Scientist: The target is a DUF1801 domain-containing protein from the Bacteroidota/Chlorobiota group. Its site combines a helical stretch near the amino terminus with neighbouring strands and loops, and the binder is a nanobody.

Target sequence: MNYSKAVSDYINFAPSDQFEILETLRKLIHTNVKNVSEAIKWNMPVFSNPKNFCYLQSTKNHVTLGFYNPERINDSANLLEGTGKVMKHVKIKSKDEINTELFSKWLKIVSS

Starting nanobody: QVQLQESGGGLVQAGGSLRLSCAASGTIVSTSDVGWYRQAPGKERELVAGINLAGGLRYADSVKGRFTISRDNAKNTVYLQMNSLKPEDTAVYYCAVLRFFSGEESGYYLYWGQGTQVTVSS

A model of the two together, with the target as the first chain:
């Protein structure tokens, strides 16, 4: 896995309850997408292959898993949030909220 | 030029308390990730406590409930209150400030203090 030091340091400084969420999501991203590059952009972890396809953000109350070009996702359950045209996201407050199967599917779609 | 000046280390008996201070210049503590790391002999440097940019608090499991990180924005200073100290807390403690480049470009700066020795005798 091509873990960058900058993203590792970002995650290390995250609140204790968010550290596990961020580590789990980072691993999920690298597991489901080949040749992932990661960097800090706009003060948050951004993942690319070679275009940006998702990001992670530590916020005060939750972790954000965001997706670039979300129009490719068939979100029938209407789980994605955001009013922007180029990005939508989900908010994750605990490790139990990580829908591994669904998020793996979405990650593969936005990175292809 | 970023400079981090640590103080407050020393020798203390088990069960005692110390307060570490880190005065920063050349960077703004309130708009950075800030924290304390420690390195015991023969071990890797580990994060002890941190405050991230969103204001969230991080503590290592081994110090949770005993140590408190705080900052004083007017003094541009980060603190670590260490209570109920144990011999296994013996280490060099380092102040750390982490800043990321703004915008699209990848990059960051991780700044370290010179370290202050904390020795806890039984």
């Amino acid at each position: 896995m091509n873990y960058s030091k900058a993203v590792s340091d970002y995650i290390n400084f995250a609140p204790s309850d968010q550290f596990e969420i961020l580590e789990t999501l980072r691993k999920l991203i690298h597991t489901n997408v080949k040749n992932v590059s990661e960097a800090i952009k706009w003060n948050m972890p951004v993942f690319s292959n070679p275009k940006n396809f998702c990001y992670l953000q530590s916020t005060k109350n939750h972790v954000t898993l965001g997706f670039y070009n979300p129009e490719r996702i068939n979100d029938s359950a209407n789980l994605l949030e955001g009013t922007g045209k180029v990005m939508k996201h989900v908010k994750i407050k605990s490790k139990d909220e990580i829908n591994t199967e669904l998020f793996s599917k979405w990650l593969k779609i936005v990175s292809s | 030029q970023v400079q981090l000046q640590e103080s407050g280390g020393g020798l203390v008996q088990a069960g005692g308390s110390l307060r570490l201070s880190c005065a920063a210049s050349g960077t703004i503590v309130s708009t950075s990730d800030v924290g304390w790391y420690r390195q015991a002999p023969g071990k890797e440097r580990e994060l002890v406590a941190g405050i991230n940019l969103a204001g969230g608090l991080r503590y290592a499991d081994s110090v949770k409930g005993r140590f408190t990180i705080s900052r004083d924005n007017a003094k541009n200073t980060v603190y670590l209150q260490m209570n109920s100290l144990k011999p296994e807390d013996t280490a060099v403690y380092y102040c750390a400030v982490l800043r990321f480049f703004s915008g699209e470009e990848s990059g960051y700066y991780l700044y370290w203090g010179q370290g202050t020795q904390v020795t806890v005798s039984s």

How do the two meet?

Colleague: All the structures and binding effects here are computed predictions rather than measurements. Numbering runs sequentially along each chain, without an antibody scheme. Target Phe13 sits among binder Asp33, Tyr37, Leu47, Asn52 and Leu98. The binder's CDR2 loop reaches target Asn12, Phe19 and Ser58, while CDR3 spans the helix and the segment from target Ile40 to Trp42. Each step mutates the best design so far, the parent.

Scientist: What does Phe100Tyr do in CDR3?

Colleague: It ranks about level with the parent and is not kept. Both rings rest against target Tyr10 and Ile40, but tyrosine gives up the contact with target Ala6. Elsewhere, binder Tyr108 gains packing against target Asp9, while binder Leu47 loses target Phe13.

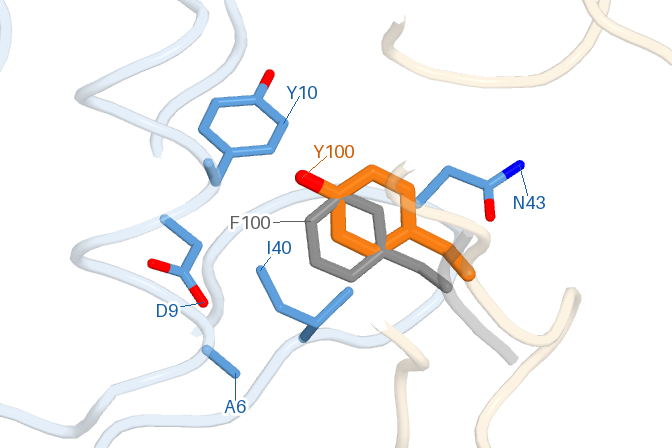
Phe100Tyr, with the old side chain gray, the new one orange, and target residues including Ala6, Tyr10 and Ile40 blue. The close-ups each come from a single predicted structure, whose polar contacts are dashed; the text follows the consensus of the predictions, so the two can differ.

Scientist: And Val34Gln, in CDR1?

Colleague: That is a poorer predicted binder. Either residue only grazes target Phe13, and binder Ser106 even gains a contact with target Ala39, so the contacts don't explain it. Perhaps polar glutamine suits the nanobody's own fold less well.

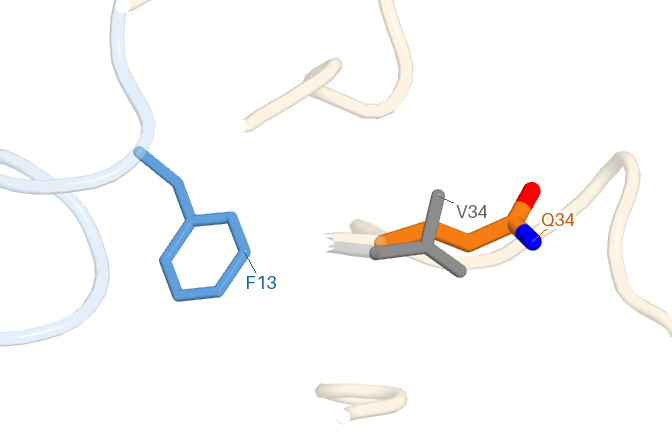
Val34Gln beside target Phe13.

Scientist: How does Arg58Lys fare in CDR2?

Colleague: It ranks lower. Arginine hydrogen-bonds to the backbone of target Asn12 and lies against target Ala14 and Phe19. The lysine variant cannot be placed reliably, so its contacts are unknown. Since lysine is also positive, charge alone seems insufficient here.

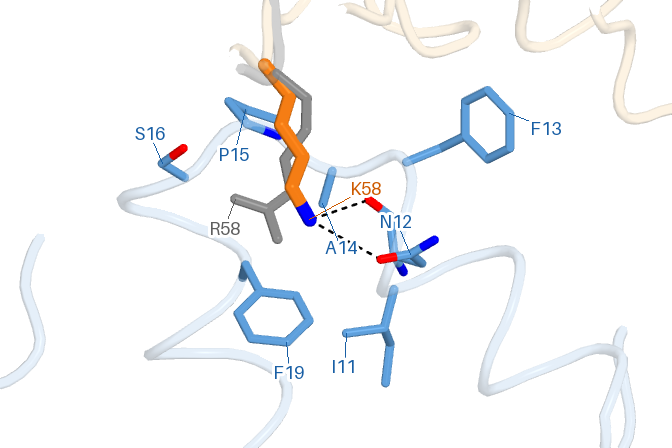
Arg58Lys with target Asn12, Ala14 and Phe19.

Scientist: What about Asp33Asn in CDR1 together with Ser106Gly in CDR3?

Colleague: The pair is comparable by the score, so the parent stays. Asparagine meets target Phe13 as the similarly shaped aspartate does. Binder position 106 remains peripheral, brushing target Ala39 and Ile40 as serine, and Ile40 and Lys41 as glycine.

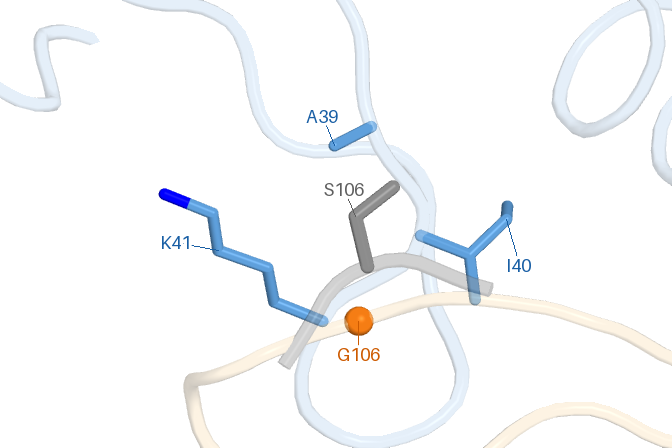
Ser106Gly near target Ala39, Ile40 and Lys41.

Scientist: What happens with Arg58Gln?

Colleague: It is far inferior by the score, and has no dependable pose. Glutamine can donate hydrogen bonds, but it is shorter than arginine and neutral. Taken with lysine, this suggests that the backbone of target Asn12 and the surface at Ala14 and Phe19 suit arginine's reach and flat guanidinium group.

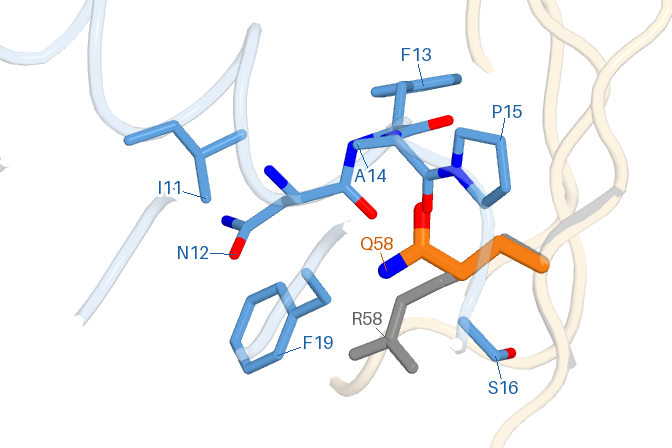
Arg58Gln laid onto the parent's pose, with target Asn12, Ala14 and Phe19.

Scientist: And Phe101Pro, in CDR3?

Colleague: This is a better predicted binder and becomes the parent. Phenylalanine hardly reaches target Asn43, whereas proline settles against target Ile40 and makes a backbone-to-backbone hydrogen bond with Asn43. Proline has no amide hydrogen, so its carbonyl must be the acceptor. Its ring restricts the backbone, and may hold the loop in a shape that fits this segment.

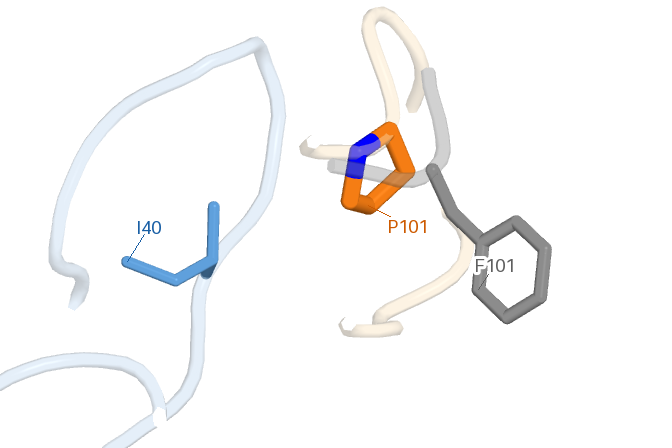
Phe101Pro beside target Ile40.

Scientist: What does Val29Ile do in CDR1?

Colleague: The ranking is essentially unchanged, and valine stays. Neither residue keeps a consistent contact with the target, so the added carbon apparently has nothing there to cover.

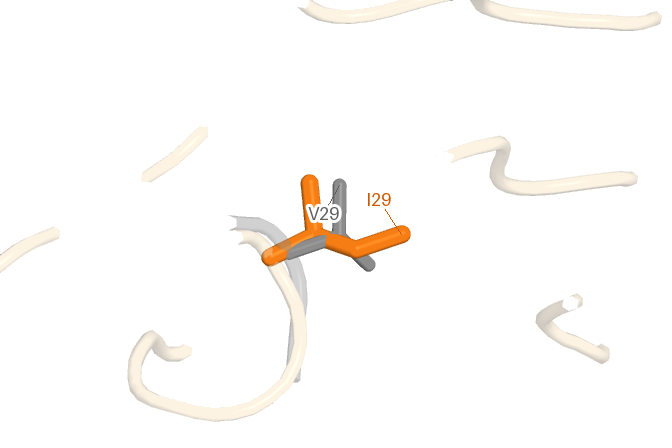
Val29Ile, with no target residue close enough to draw.

Scientist: How about Tyr59Ile in CDR2 with Ser106Asn?

Colleague: Together they rank lower. Binder position 59 goes from skimming target Ser16 to hydrogen-bonding it through the binder's backbone, and binder Tyr108 gains a hydrogen bond to target Lys5. However, serine's packing against target Lys41 gives way to asparagine's faint contact with Ala39 and Ile40, and binder Leu53 loses target Asn43. The lost packing may outweigh the new bonds, but neither mutation can be blamed alone.

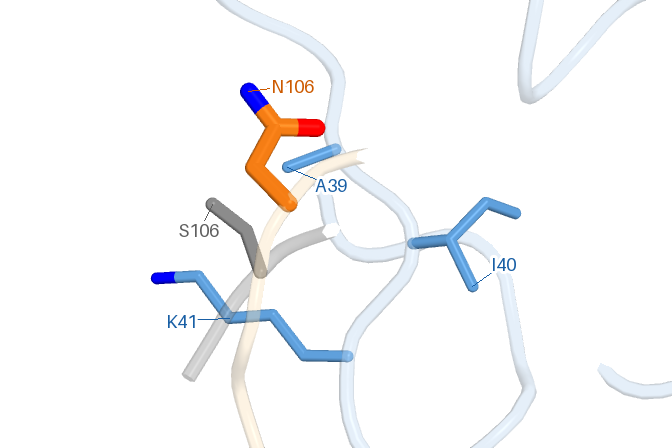
Ser106Asn with target Ala39, Ile40 and Lys41.

Scientist: And Val34Ile?

Colleague: It is a far poorer predicted binder. Isoleucine, like valine, scarcely meets target Phe13, and binder Leu53 loses its packing against target Asn43. That hardly explains so large a drop. With both glutamine and isoleucine disfavored, I would infer that this position has little room for anything bigger than valine.

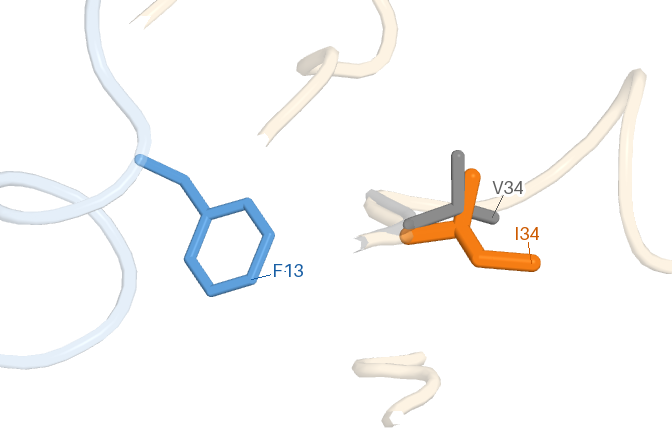
Val34Ile next to target Phe13.

Scientist: What comes of Glu104Val, in CDR3?

Colleague: It ranks far lower. Glutamate lies against target Trp42, while valine makes no lasting contact with the target. A short side chain that branches beside the backbone may fail to reach the indole ring, or may bend the loop differently. Being hydrophobic is apparently not enough.

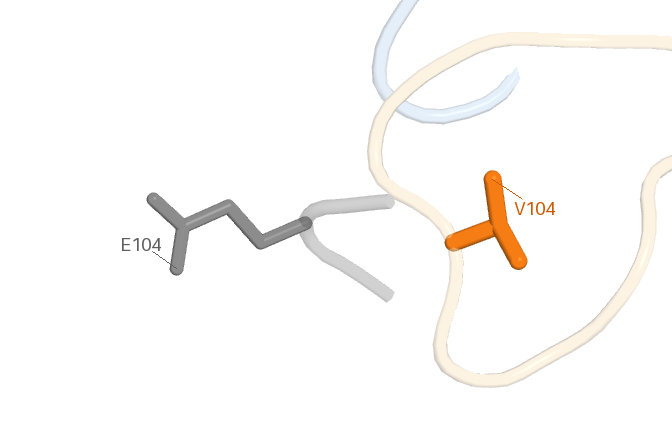
Glu104Val, with the old binder laid onto the new pose and no target residue close enough to draw.

Scientist: Suppose a step combines Phe100Ser and Gly107Arg, both in CDR3?

Colleague: That design is inferior by the score. Phenylalanine's packing against target Tyr10 and Ile40 disappears, as does glycine's light touch on Ile40, and neither replacement holds a contact. Binder Pro101 and Gly103 lose their backbone bonds to target Asn43 and Trp42, and binder Glu104 comes off Trp42. Binder Tyr108 and Leu110 pick up target Ile40 and Phe13, respectively, seemingly without making up the difference. This step cannot separate the two mutations.

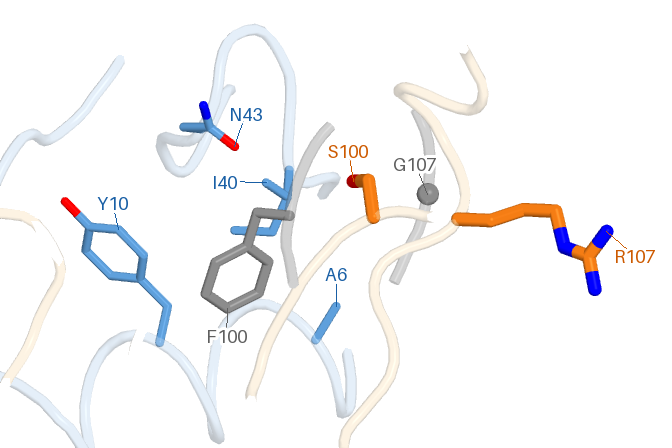
Phe100Ser and Gly107Arg with target Ala6, Tyr10, Ile40 and Asn43.

Scientist: What about Leu98Pro with Leu110Met, in the same loop?

Colleague: They make a poorer predicted binder. At binder position 98, proline keeps target Phe13 but drops Asp9. Methionine covers both, where the old leucine only brushes target Lys5 and Asp9. Binder Ala54 gains target Lys60, and binder Phe100 gains target Asp9. Yet binder Leu47 and Asn52 both leave Phe13, and Asn52 loses its hydrogen bond to target Ser58. The pair may disturb the pocket around that phenylalanine.

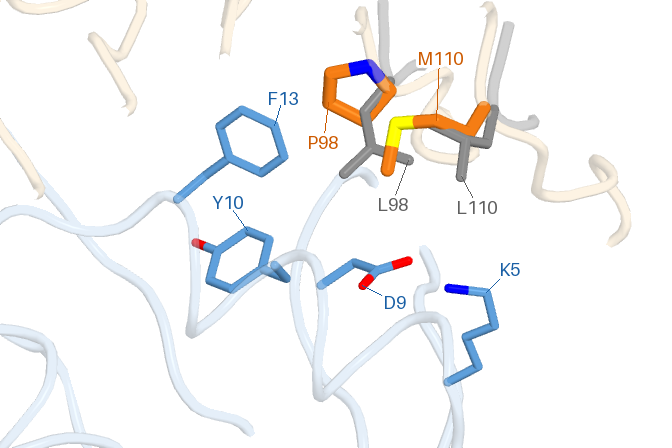
Leu98Pro and Leu110Met with target Lys5, Asp9, Tyr10 and Phe13.

Scientist: And Phe100Val by itself?

Colleague: It ranks lower. Valine loses target Tyr10 and Ile40 and only skims Asn43. As in the serine-containing variant, binder Pro101, Gly103 and Glu104 lose their interactions with target Asn43 and Trp42. Binder Tyr108 takes up target Tyr10 and Ile40, and binder Leu110 meets target Phe13. A single mutation reproduces those losses, suggesting that the aromatic ring at position 100 supports the loop that follows it.

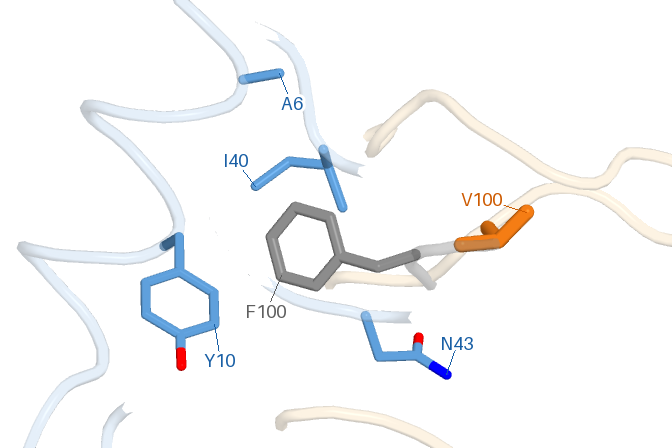
Phe100Val with target Ala6, Tyr10, Ile40 and Asn43.

Scientist: What does Phe100Tyr do on the present parent?

Colleague: Here it is superior by the score, and is carried forward. Tyrosine retains the ring's contacts with target Tyr10 and Ile40, so no new contact explains the gain. The same mutation is neutral in the starting design, which differs only at position 101. Binder Pro101 may therefore position the loop in a way that favors tyrosine.

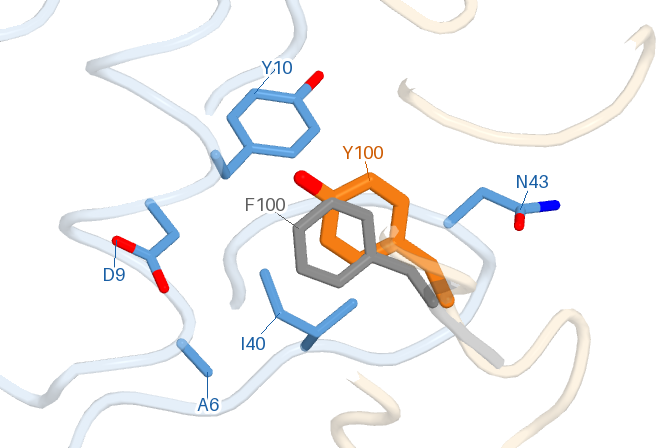
Phe100Tyr among target Ala6, Asp9, Tyr10, Ile40 and Asn43.

Scientist: How do Gly35Tyr in CDR1 and Gly107Thr fare together?

Colleague: They rank far lower, with no trustworthy placement on the target. In the parent, binder Gly35 lies at the edge of target Phe13, and binder Gly107 shares a backbone hydrogen bond with target Ile40. Tyrosine could crowd the pocket, or threonine could restrict a backbone shape that glycine allows, but either explanation is a guess.

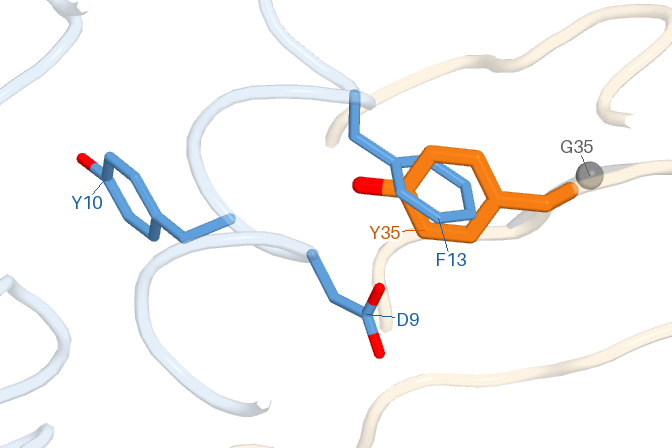
Gly35Tyr laid onto the parent's pose, with target Asp9, Tyr10 and Phe13.

Scientist: And Asp33Ser with Glu105Asp, the latter in CDR3?

Colleague: The result is a poorer predicted binder. Serine still meets target Phe13. Binder position 105 goes from light contact with target Ile40 and Lys41 to grazing Ile40 alone. Both side chains get shorter, but these small contact changes identify no clear cause.

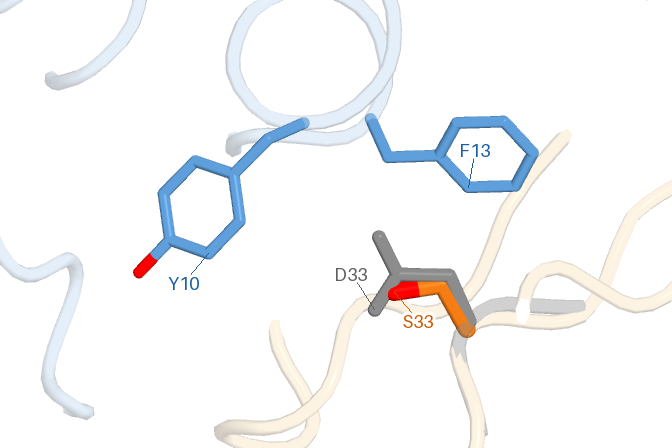
Asp33Ser beside target Tyr10 and Phe13.

Scientist: What happens with Tyr108Arg, in CDR3?

Colleague: By the score it is far inferior. The parent's tyrosine lies along target Lys5, Ala6 and Asp9, hydrogen-bonding to both Lys5 and Asp9. The arginine variant's pose is too uncertain to read. Arginine could in principle pair with the aspartate, but it lacks the aromatic ring and might be repelled by the lysine.

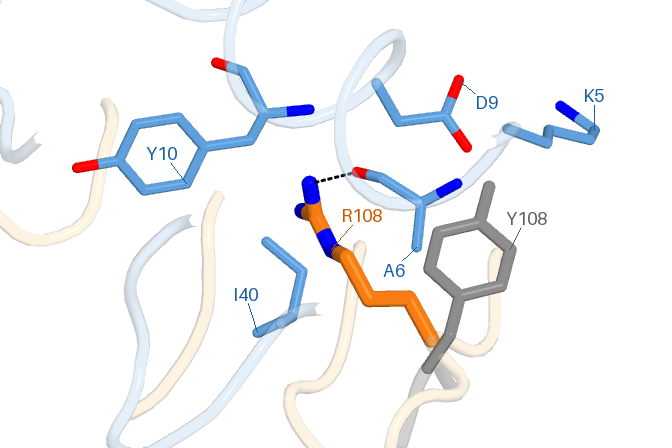
Tyr108Arg with target Lys5, Ala6 and Asp9.

Scientist: How about Asp33Met with Glu104Pro?

Colleague: That ranks higher and becomes the parent. Methionine keeps target Phe13 and also reaches Tyr10, putting a flexible, nonpolar chain beside these rings in place of a charge. Proline rests against target Trp42, as glutamate does. Binder Arg58 gains target Phe13, and binder Tyr100 now touches target Ala6 and hydrogen-bonds to its backbone, though binder Gly107 loses its bond to target Ile40. This step alone cannot assign the credit.

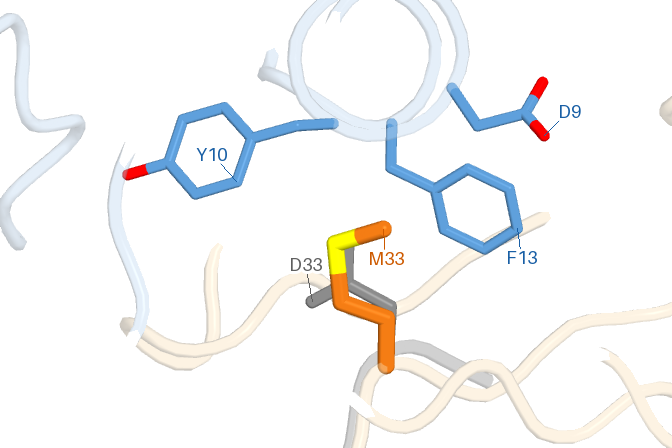
Asp33Met with target Asp9, Tyr10 and Phe13.

Scientist: And Pro104Glu, which restores the glutamate?

Colleague: It ranks about the same, so proline stays. Both residues lie against target Trp42, which valine does not, so that contact seems to matter more than charge. Because reversing this mutation makes little difference, Asp33Met probably accounts for the preceding gain.

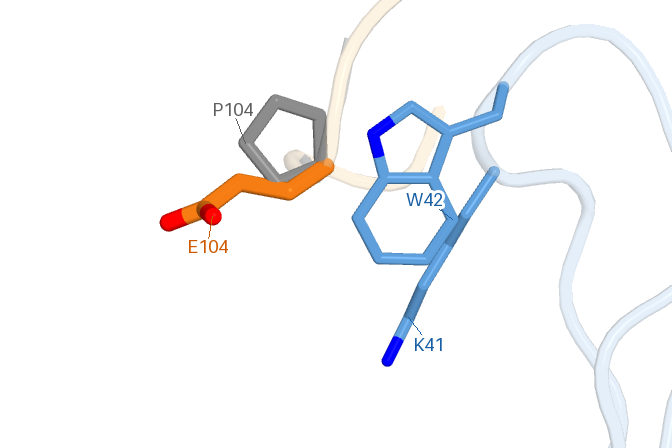
Pro104Glu beside target Lys41 and Trp42.

Scientist: Which design is best overall?

Colleague: The one carrying Asp33Met, Phe100Tyr, Phe101Pro and Glu104Pro. It is a far better predicted binder than the start, and its interface is modelled with confidence.

Final sequence: QVQLQESGGGLVQAGGSLRLSCAASGTIVSTSMVGWYRQAPGKERELVAGINLAGGLRYADSVKGRFTISRDNAKNTVYLQMNSLKPEDTAVYYCAVLRYPSGPESGYYLYWGQGTQVTVSS

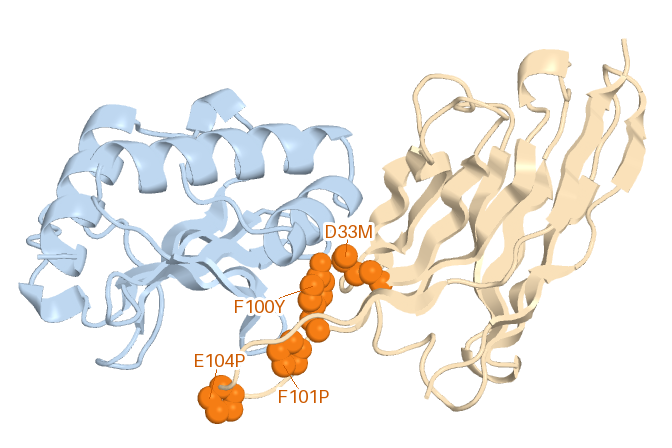
The whole final complex, with the target pale blue, the binder pale orange, and side chains that differ from the start as orange spheres.

Scientist: So what does this target want from a binder?

Colleague: The predictions favor enclosing target Phe13 with binder Met33, Tyr37, Leu47, Asn52 and Leu98, with the long, nonpolar side chain at 33 also covering target Tyr10. They favor arginine at binder position 58, bonding to the backbone of target Asn12 and Ala14, and tyrosine at 108, lying along target Lys5, Ala6 and Asp9.

Binder position 100 does best with an aromatic ring against target Tyr10 and Ile40, preferably tyrosine once proline occupies 101. Binder Pro101 and Gly103 then pair with the target backbone at Trp42 and Asn43, while either proline or glutamate at 104 covers the tryptophan.

The predictions disfavor lysine or glutamine at binder position 58, arginine at 108, a small residue at 100, valine at 104, and enlarging Val34, even though it hardly meets the target. Replacing binder Gly35, Leu98 or Gly107 also looks risky, although that evidence comes only from paired mutations.